# Designing a minibinder for phytanoyl-CoA dioxygenase

The target is phytanoyl-CoA dioxygenase from Pseudomonadota.

Target sequence: MNFTENGFEILKNFISQEWIGNLIYEINRVGFHKETGGVRNINKKLKIIGEYLASEEFKGKSDSFLPASVRLVRAMLFNKSAESNWYVTWHQDRTVCVSSRFEETGWSIWSVKENMLHVQPPLEVLKNMVTLRIHLDSASNENGCLKVIPNSHTLGILPAEVIANKIASNEIYFCEVDAGDALIMRPLLLHASNKSVAPSNRRVLHFEFSDWPLPEGVYWG

Starting binder: QELIIDIEEDKKNNKFDVRLRPKGSDIVLPIVVYYPSEEFDSDVDIEVDATYKGGKFNVTVTVIFQ

This is the structural model for those sequences.
């Protein structure tokens, strides 16, 4: 798979079993395994997340696709289970999280969700970002792995009716992974997931990175 | 005409409050978008695409469930 051409790539054995064990232990210790839908700002809620992202293991595995200049934009834990088993509809990730409002051309559609500030940035900002999804559990077509339309990250921000047409007329790729694998993707890649057919855990650490400059005094997150 | 769009989630009431205002205008169109799930769908997002032309708002709201 070619990340540039396809807009995603599966990275086998990205995170060690030792780190997975440590991460799962901390998630369970604070009770986040019981959260439905997901946990936002996981990097601010679990110290081990920052420790992992600063580790030599992470830096060594991410150097080829994350320049040293990138900063973490957003971090989330997705925790799908039998009780939190929902379809994720086809969409593009169109927003970023920032520390404060500002006025700059192309930054529009401000929102507040769970006391966090989000904005739709210019297309070029979204095209410059990398999403990293680290799988703490395996994911298959039967347990609702991510599905994508390859190369769809090149189409810009799409209206819902255009998305429906692309789904009907394009090949769908099912991103099946083993625990410890990662998926890198562009935010504008069309993606979705099905409900799991069988009860299983699907814990995913979702990180977004950018080196796009922000106005003075404004930070990611 | 350029629109200023502001969105606020009220998770307690399972809704999004959307305000659309044409730039340089006192006109405000408030839109409330309710979503059905309270217990099993805590990560709901919306995307708003809108235009204001000839005194008419055209608004498309896409609700994304996770």
């Amino acid at each position: 798979m070619n990340f540039t051409e396809n807009g995603f790539e599966i990275l086998k054995n990205f995170i060690s079993q030792e780190w997975i064990g440590n991460l799962i232990y901390e998630i369970n210790r604070v009770g986040f395994h019981k959260e439905t839908g997901g946990v936002r700002n996981i990097n601010k809620k679990l110290k081990i997340i920052g420790e992992y992202l600063a580790s030599e293991e992470f830096k060594g595995k991410s150097d080829s696709f994350l320049p040293a200049s990138v900063r973490l934009v957003r971090a989330m834990l997705f925790n799908k289970s039998a009780e939190s088993n929902w379809y994720v509809t086809w969409h593009q990730d169109r927003t970023v999280c920032v520390s404060s409002r500002f006025e700059e051309t192309g930054w529009s559609i401000w929102s507040v969700k769970e006391n966090m500030l989000h904005v739709q940035p210019p297309l070029e900002v979204l095209k410059n970002m990398v999403t990293l999804r680290i799988h703490l559990d395996s994911a298959s077509n039967e347990n609702g792995c991510l599905k994508v339309i390859p190369n769809s990250h090149t189409l810009g921000i799409l209206p819902a009716e255009v998305i429906a047409n692309k789904i009907a007329s394009n090949e769908i790729y099912f991103c099946e992974v083993d625990a410890g694998d990662a998926l890198i993707m562009r935010p504008l890649l069309l993606h979705a997931s099905n409900k799991s057919v069988a009860p299983s855990n699907r814990r995913v650490l979702h990180f977004e990175f950018s080196d796009w400059p922000l106005p003075e005094g404004v930070y990611w997150g | 005409q350029e629109l200023i769009i502001d969105i606020e989630e009220d998770k307690k009431n399972n809704k999004f409050d959307v305000r659309l205002r044409p730039k340089g205008s006192d006109i405000v169109l408030p839109i409330v978008v309710y979503y059905p799930s309270e217990e099993f769908d805590s990560d709901v997002d919306i995307e708003v695409d809108a235009t204001y032309k000839g005194g008419k708002f055209n608004v498309t709201v896409t609700v994304i469930f996770q």

All structures and binding outcomes here are computational predictions, and none has been measured.

## 1. Variant E47Q

Q: Is binding predicted to get worse or better with E47Q?

A: Better, so this becomes the running best. On strand 4, binder Glu47 forms a salt bridge with target Arg94. Neutral Gln47 gives that up, but still rests against Arg94 and hydrogen-bonds to the backbone of target Gln92. Binder Val48 gains a backbone hydrogen bond to Arg94, while binder Asp45 loses its salt bridge to target Lys113. The amide probably helps because it can donate a hydrogen bond, which a carboxylate cannot.

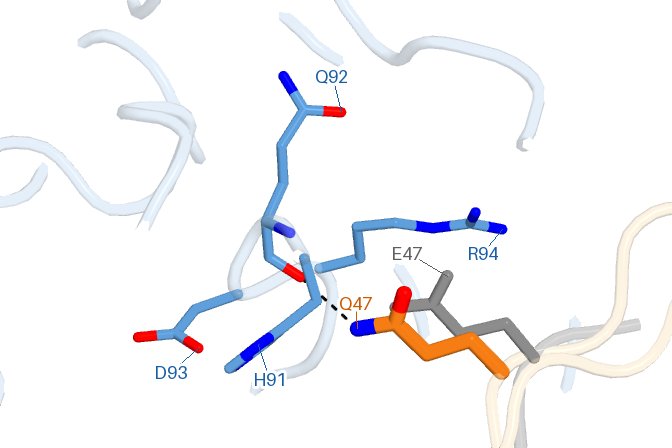
E47Q beside target Gln92 and Arg94, with the old side chain gray, the new one orange and target residues blue. Here and below, any dashes link polar atoms that lie close in one sampled model; the text follows the consensus of the predictions, so the two can differ.

## 2. Variant I5Y

Q: How would binding shift if the binder took on I5Y?

A: It would likely weaken sharply. Binder Ile5, on strand 1, lies against target Ile109 and pairs backbones with target Trp110. With tyrosine, the binder cannot be placed reliably. The ring may be too bulky for such close strand pairing.

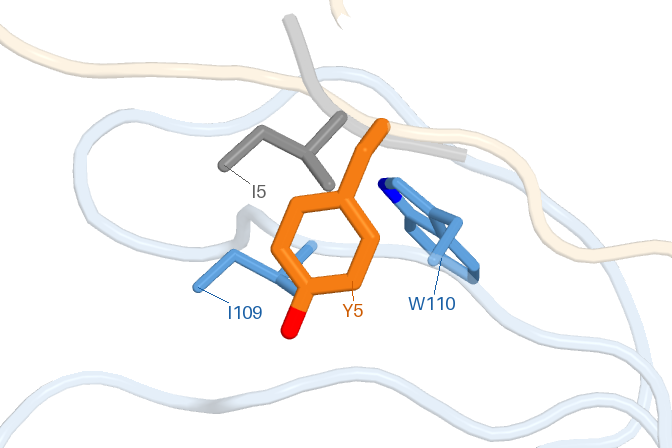
I5Y laid onto the earlier design's pose, near target Ile109 and Trp110.

## 3. Variant I7F, E8D

Q: What do I7F and E8D together do to predicted affinity?

A: They reduce it greatly. On strand 1, binder Ile7 pairs backbones with target Trp110 and Val112 and leans on target Ser111, while binder Glu8 only grazes Val112. The variant has no dependable docking. Phenylalanine may crowd the pairing, or aspartate, a poor strand former, may unsettle it.

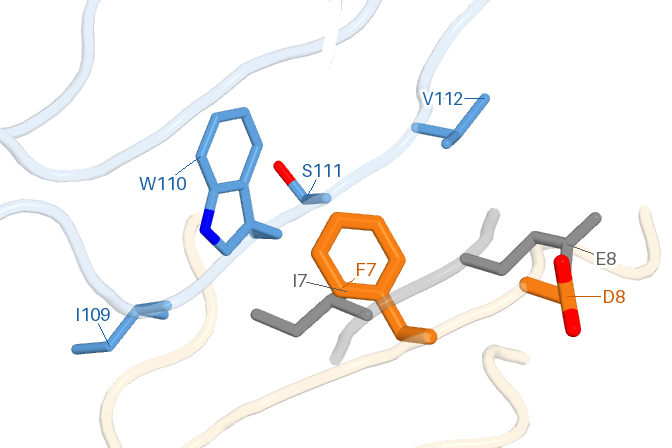
I7F and E8D laid onto the earlier design's pose, along target Ile109 to Val112.

## 4. Variant E8D, Q47R

Q: Up, down or flat: where does predicted binding go with E8D and Q47R?

A: Far down, with no trustworthy placement. Arginine replaces the binder's Gln47 amide with a positive charge beside target Arg94, which could repel it. But E8D, in binder strand 1, appears in both this variant and the previous one, so it could also be responsible.

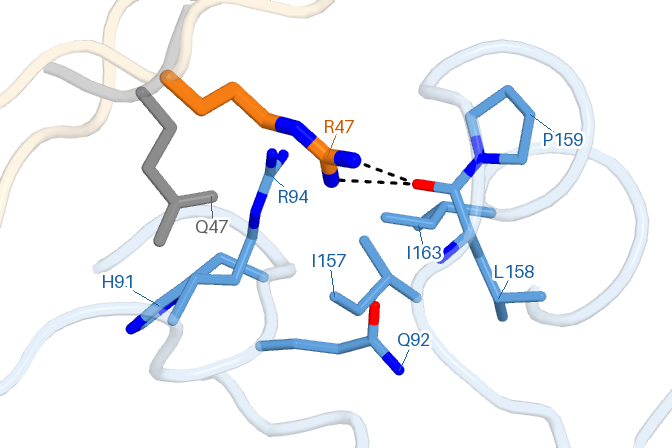
Q47R near target His91, Gln92 and Arg94.

## 5. Variant I5V, D6E

Q: Does binding get worse or better with I5V and D6E?

A: Most likely neither, and the running best stands. Binder Val5 keeps isoleucine's contacts with target Ile109 and Trp110, and binder Glu6 keeps aspartate's salt bridge to target Arg101. Both replacements preserve the chemistry, which probably explains the tolerance.

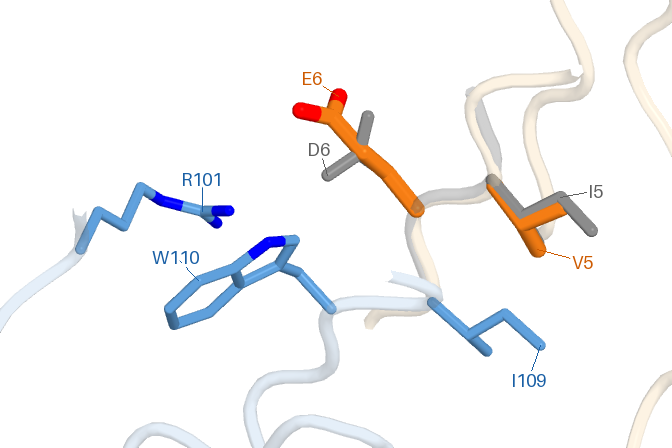
I5V and D6E with target Arg101, Ile109 and Trp110.

## 6. Variant E9L, D45L

Q: How would binding respond to E9L and D45L?

A: It would likely become much weaker. Binder Glu9, on strand 1, pairs backbones with target Val112 and forms a salt bridge with target Lys113. Binder Asp45, on strand 4, forms one with target Arg40. With two leucines, the binder's position is uncertain. Removing acids from this basic patch is a plausible cause, though their separate effects are unknown.

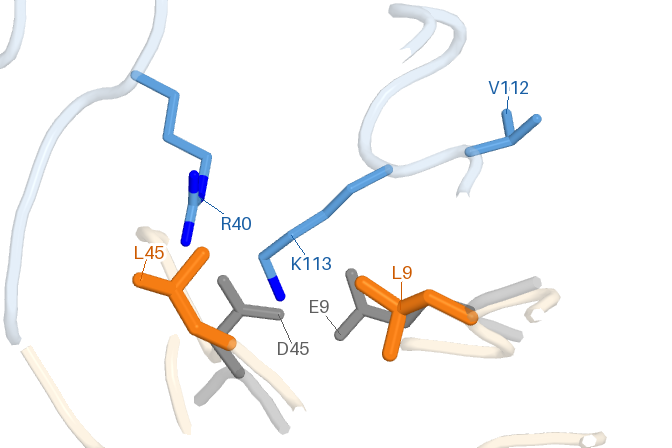
E9L and D45L laid onto the earlier design's pose, near target Arg40, Val112 and Lys113.

## 7. Variant I7T

Q: What is I7T expected to do to affinity?

A: Reduce it greatly. Threonine is branched like the binder's Ile7, but smaller and polar, and it yields no reliable complex. Branching alone seems insufficient to hold strand 1 against target Trp110 and Ser111.

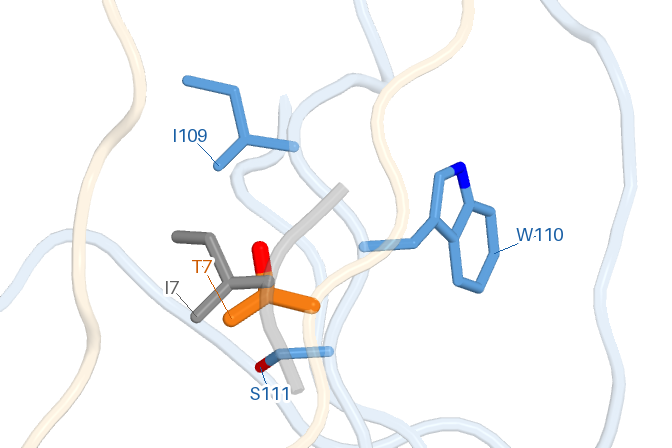
I7T beside target Ile109, Trp110 and Ser111.

## 8. Variant I7Q

Q: Up, down or flat: how does I7Q affect predicted binding?

A: Far down. Glutamine is longer, flexible and polar, and the docking again becomes uncertain. Taken with the threonine and phenylalanine variants, this suggests that binder position 7 needs both isoleucine's shape and its hydrophobicity.

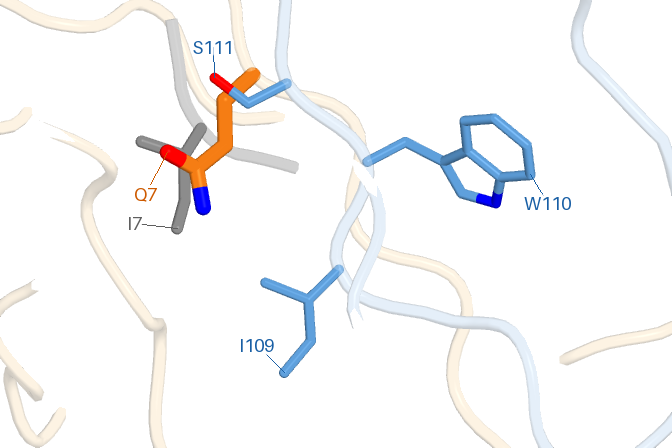
I7Q beside target Ile109, Trp110 and Ser111.

## 9. Variant D6V, D49S

Q: Is binding likely to get worse or better with D6V and D49S?

A: Worse. Binder Asp6 and Asp49, on strands 1 and 4, form salt bridges with target Arg101 and Arg94, respectively. Val6 merely brushes target Trp110, and Ser49 hardly reaches Arg94. Binder Asp45 also loses its bridge to target Arg40. The lost charge pairing probably matters, but neither replacement can be singled out.

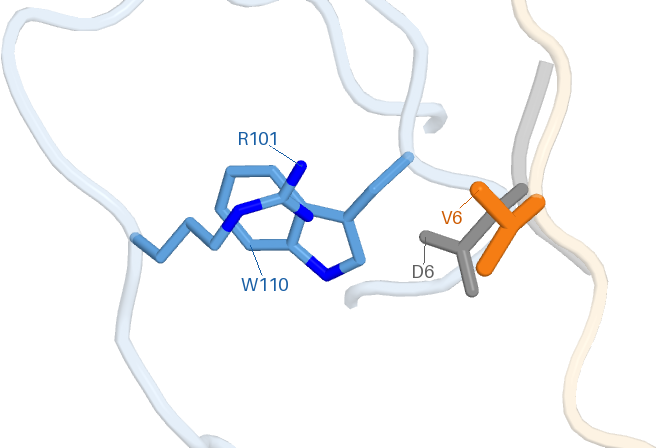
D6V near target Arg101 and Trp110.

## 10. Variant S42W

Q: How would binding shift with S42W?

A: It would probably strengthen, making this the running best. Binder position 42 sits in a loop, and both serine and tryptophan contact target Trp86. The large ring presumably buries more surface. Elsewhere, binder Phe40 meets target Ser84 and binder Asp49 meets target Pro159, although binder Asp41 approaches the like charge of target Glu35.

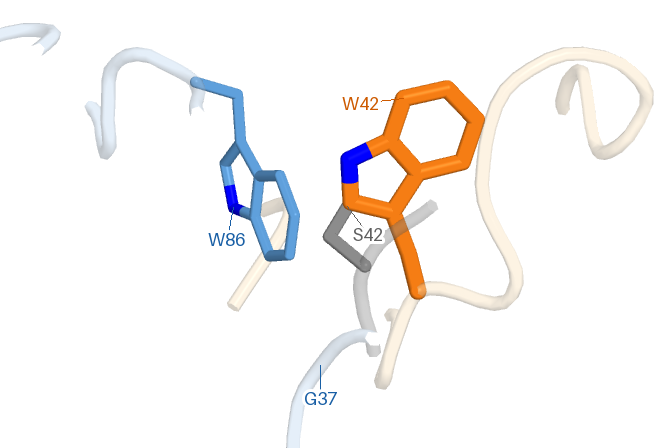
S42W with target Gly37 and Trp86.

## 11. Variant K11R

Q: What does K11R do to predicted affinity?

A: It reduces it. Binder Lys11, in a loop, only skims target Glu114, whereas Arg11 comes close to the positively charged target Arg40. Binder Glu9 switches its salt bridge from target Lys113 to Arg40, and binder Asp43 loses its bridge to Lys113. Repulsion and rearranged charges seem to outweigh the gains, such as binder Phe16 settling against Lys113.

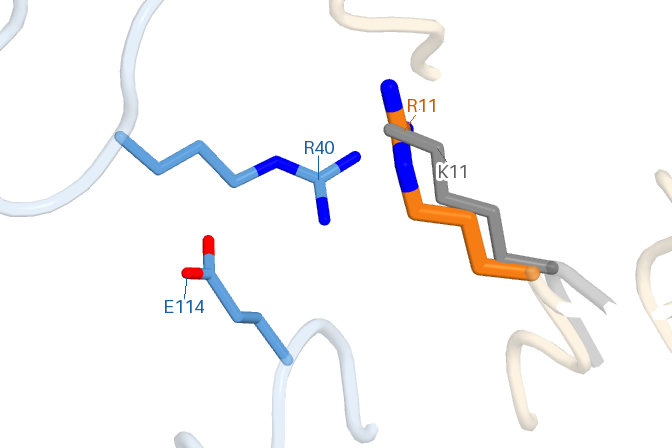
K11R with target Arg40 and Glu114.

## 12. Variant D49W, F65L

Q: Up, down or flat: what is the prediction for binding with D49W and F65L?

A: Down. Binder Trp49 spreads across target Arg94, Leu158, Pro159 and Ala160, and a hydrogen bond to the Leu158 backbone replaces one to Ala160. However, aspartate's salt bridge to Arg94 is gone. On strand 5, binder Leu65 keeps phenylalanine's backbone hydrogen bond to target Trp86. The extra packing may not repay the lost charge, though F65L could contribute too.

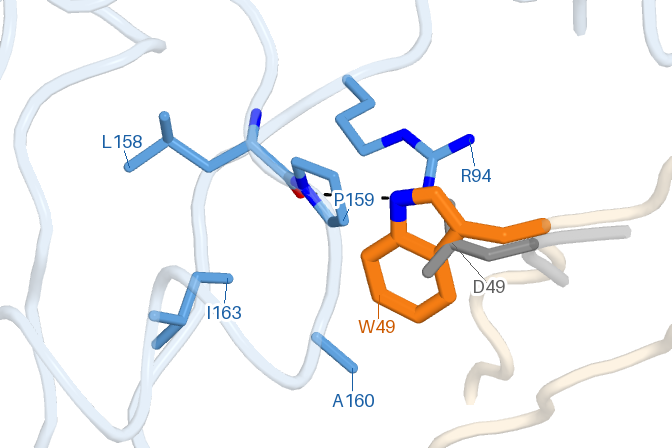
D49W near target Arg94, Leu158, Pro159 and Ala160.

## 13. Variant T62A, F65M

Q: Does binding get worse or better with T62A and F65M?

A: Better, most likely, and both replacements join the running best. On strand 5, binder Thr62 lightly touches target Thr89 and Ala160, and Ala62 keeps only the latter contact. Binder Met65 pairs backbones with Thr89, whereas Phe65 hydrogen-bonds to target Trp86.

The whole binder shifts. Its Glu2 gains contacts with target Thr105, Gly106 and Ser108, while its Ile7 and Glu9 lose their backbone bonds to target Val112. Less bulky side chains may let strand 5 settle differently, but the credit belongs to the pair.

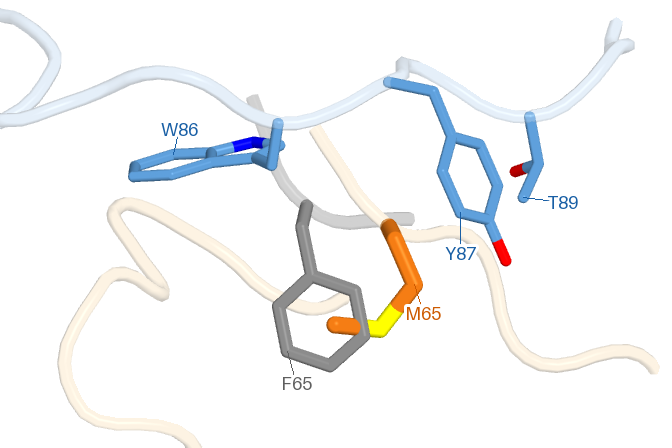
F65M with target Trp86, Tyr87 and Thr89.

## 14. Variant Q47W

Q: How would binding change if the binder took on Q47W?

A: It would likely weaken a great deal. Binder Trp47 lies against target His91, Arg94 and Ile163, but lacks glutamine's hydrogen bond to the target Gln92 backbone. Binder Val48 also loses its backbone bond to Arg94. This site seems to value well-placed hydrogen bonds over bulk.

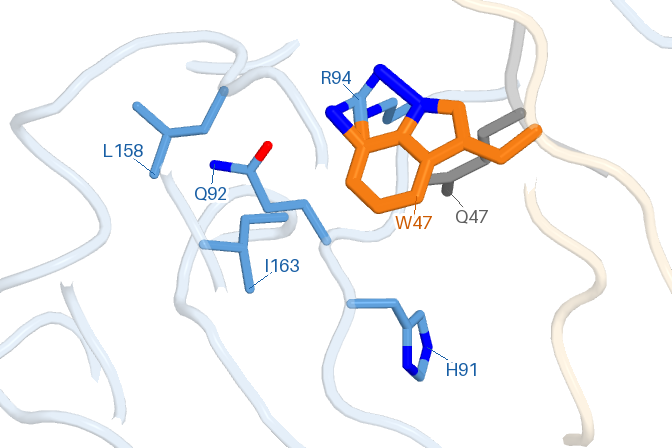
Q47W among target His91, Gln92, Arg94 and Ile163.

## 15. Variant W42S

Q: What is W42S predicted to do to affinity?

A: Reduce it, so tryptophan stays. In the running best, binder Trp42 nestles against target Thr36, Gly37, Gly38, Arg40 and Phe78, and hydrogen-bonds to the Gly38 backbone. Serine gives up all of this and contacts target Trp86 instead. The glycines probably leave room that a broad ring can fill.

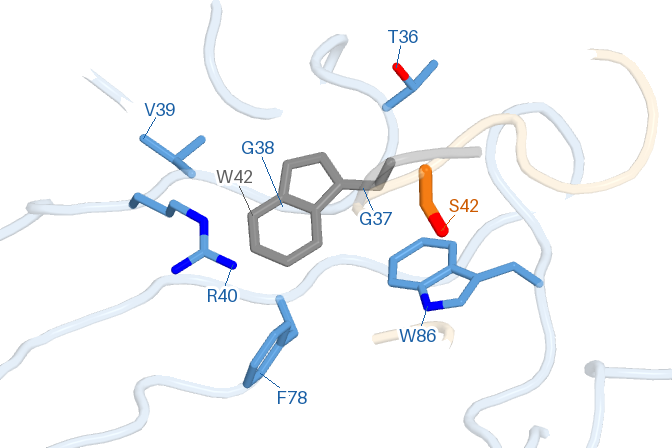
W42S near target Thr36 to Arg40, Phe78 and Trp86.

## What this target wants from a binder

The best design overall is variant 13, carrying S42W, E47Q, T62A and F65M. It is predicted to bind far better than the starting binder, with a confidently modelled interface.

Final binder: QELIIDIEEDKKNNKFDVRLRPKGSDIVLPIVVYYPSEEFDWDVDIQVDATYKGGKFNVTVAVIMQ

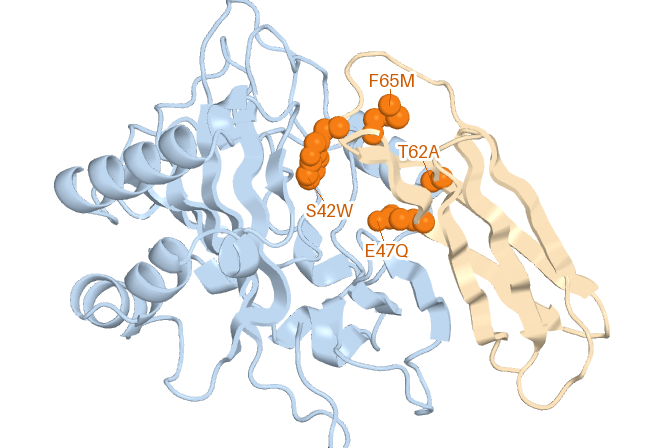
The final complex, with the target pale blue, the binder pale orange and side chains that differ from the start as orange spheres.

The predictions favor backbone pairing of binder strand 1 with target Ser108 and Trp110, supported by isoleucine or valine at binder position 5 and isoleucine at 7. They also favor acids facing the target's basic residues: binder position 6 toward Arg101, 9 toward Lys113, 43 toward Arg40 and Lys113, and 49 toward Arg94. The evidence for these acids comes from contacts and paired replacements.

Binder position 42 does best with tryptophan, and 47 with glutamine, whose amide reaches the target Gln92 backbone. Binder Ala62 and Met65 are favored together, with Met65 pairing against target Thr89.

The predictions argue against tyrosine at binder position 5, polar side chains at 7, arginine at 11, tryptophan at 47, and stripping away the interface acids in pairs. E8D and Q47R remain suspect, although neither is tested alone.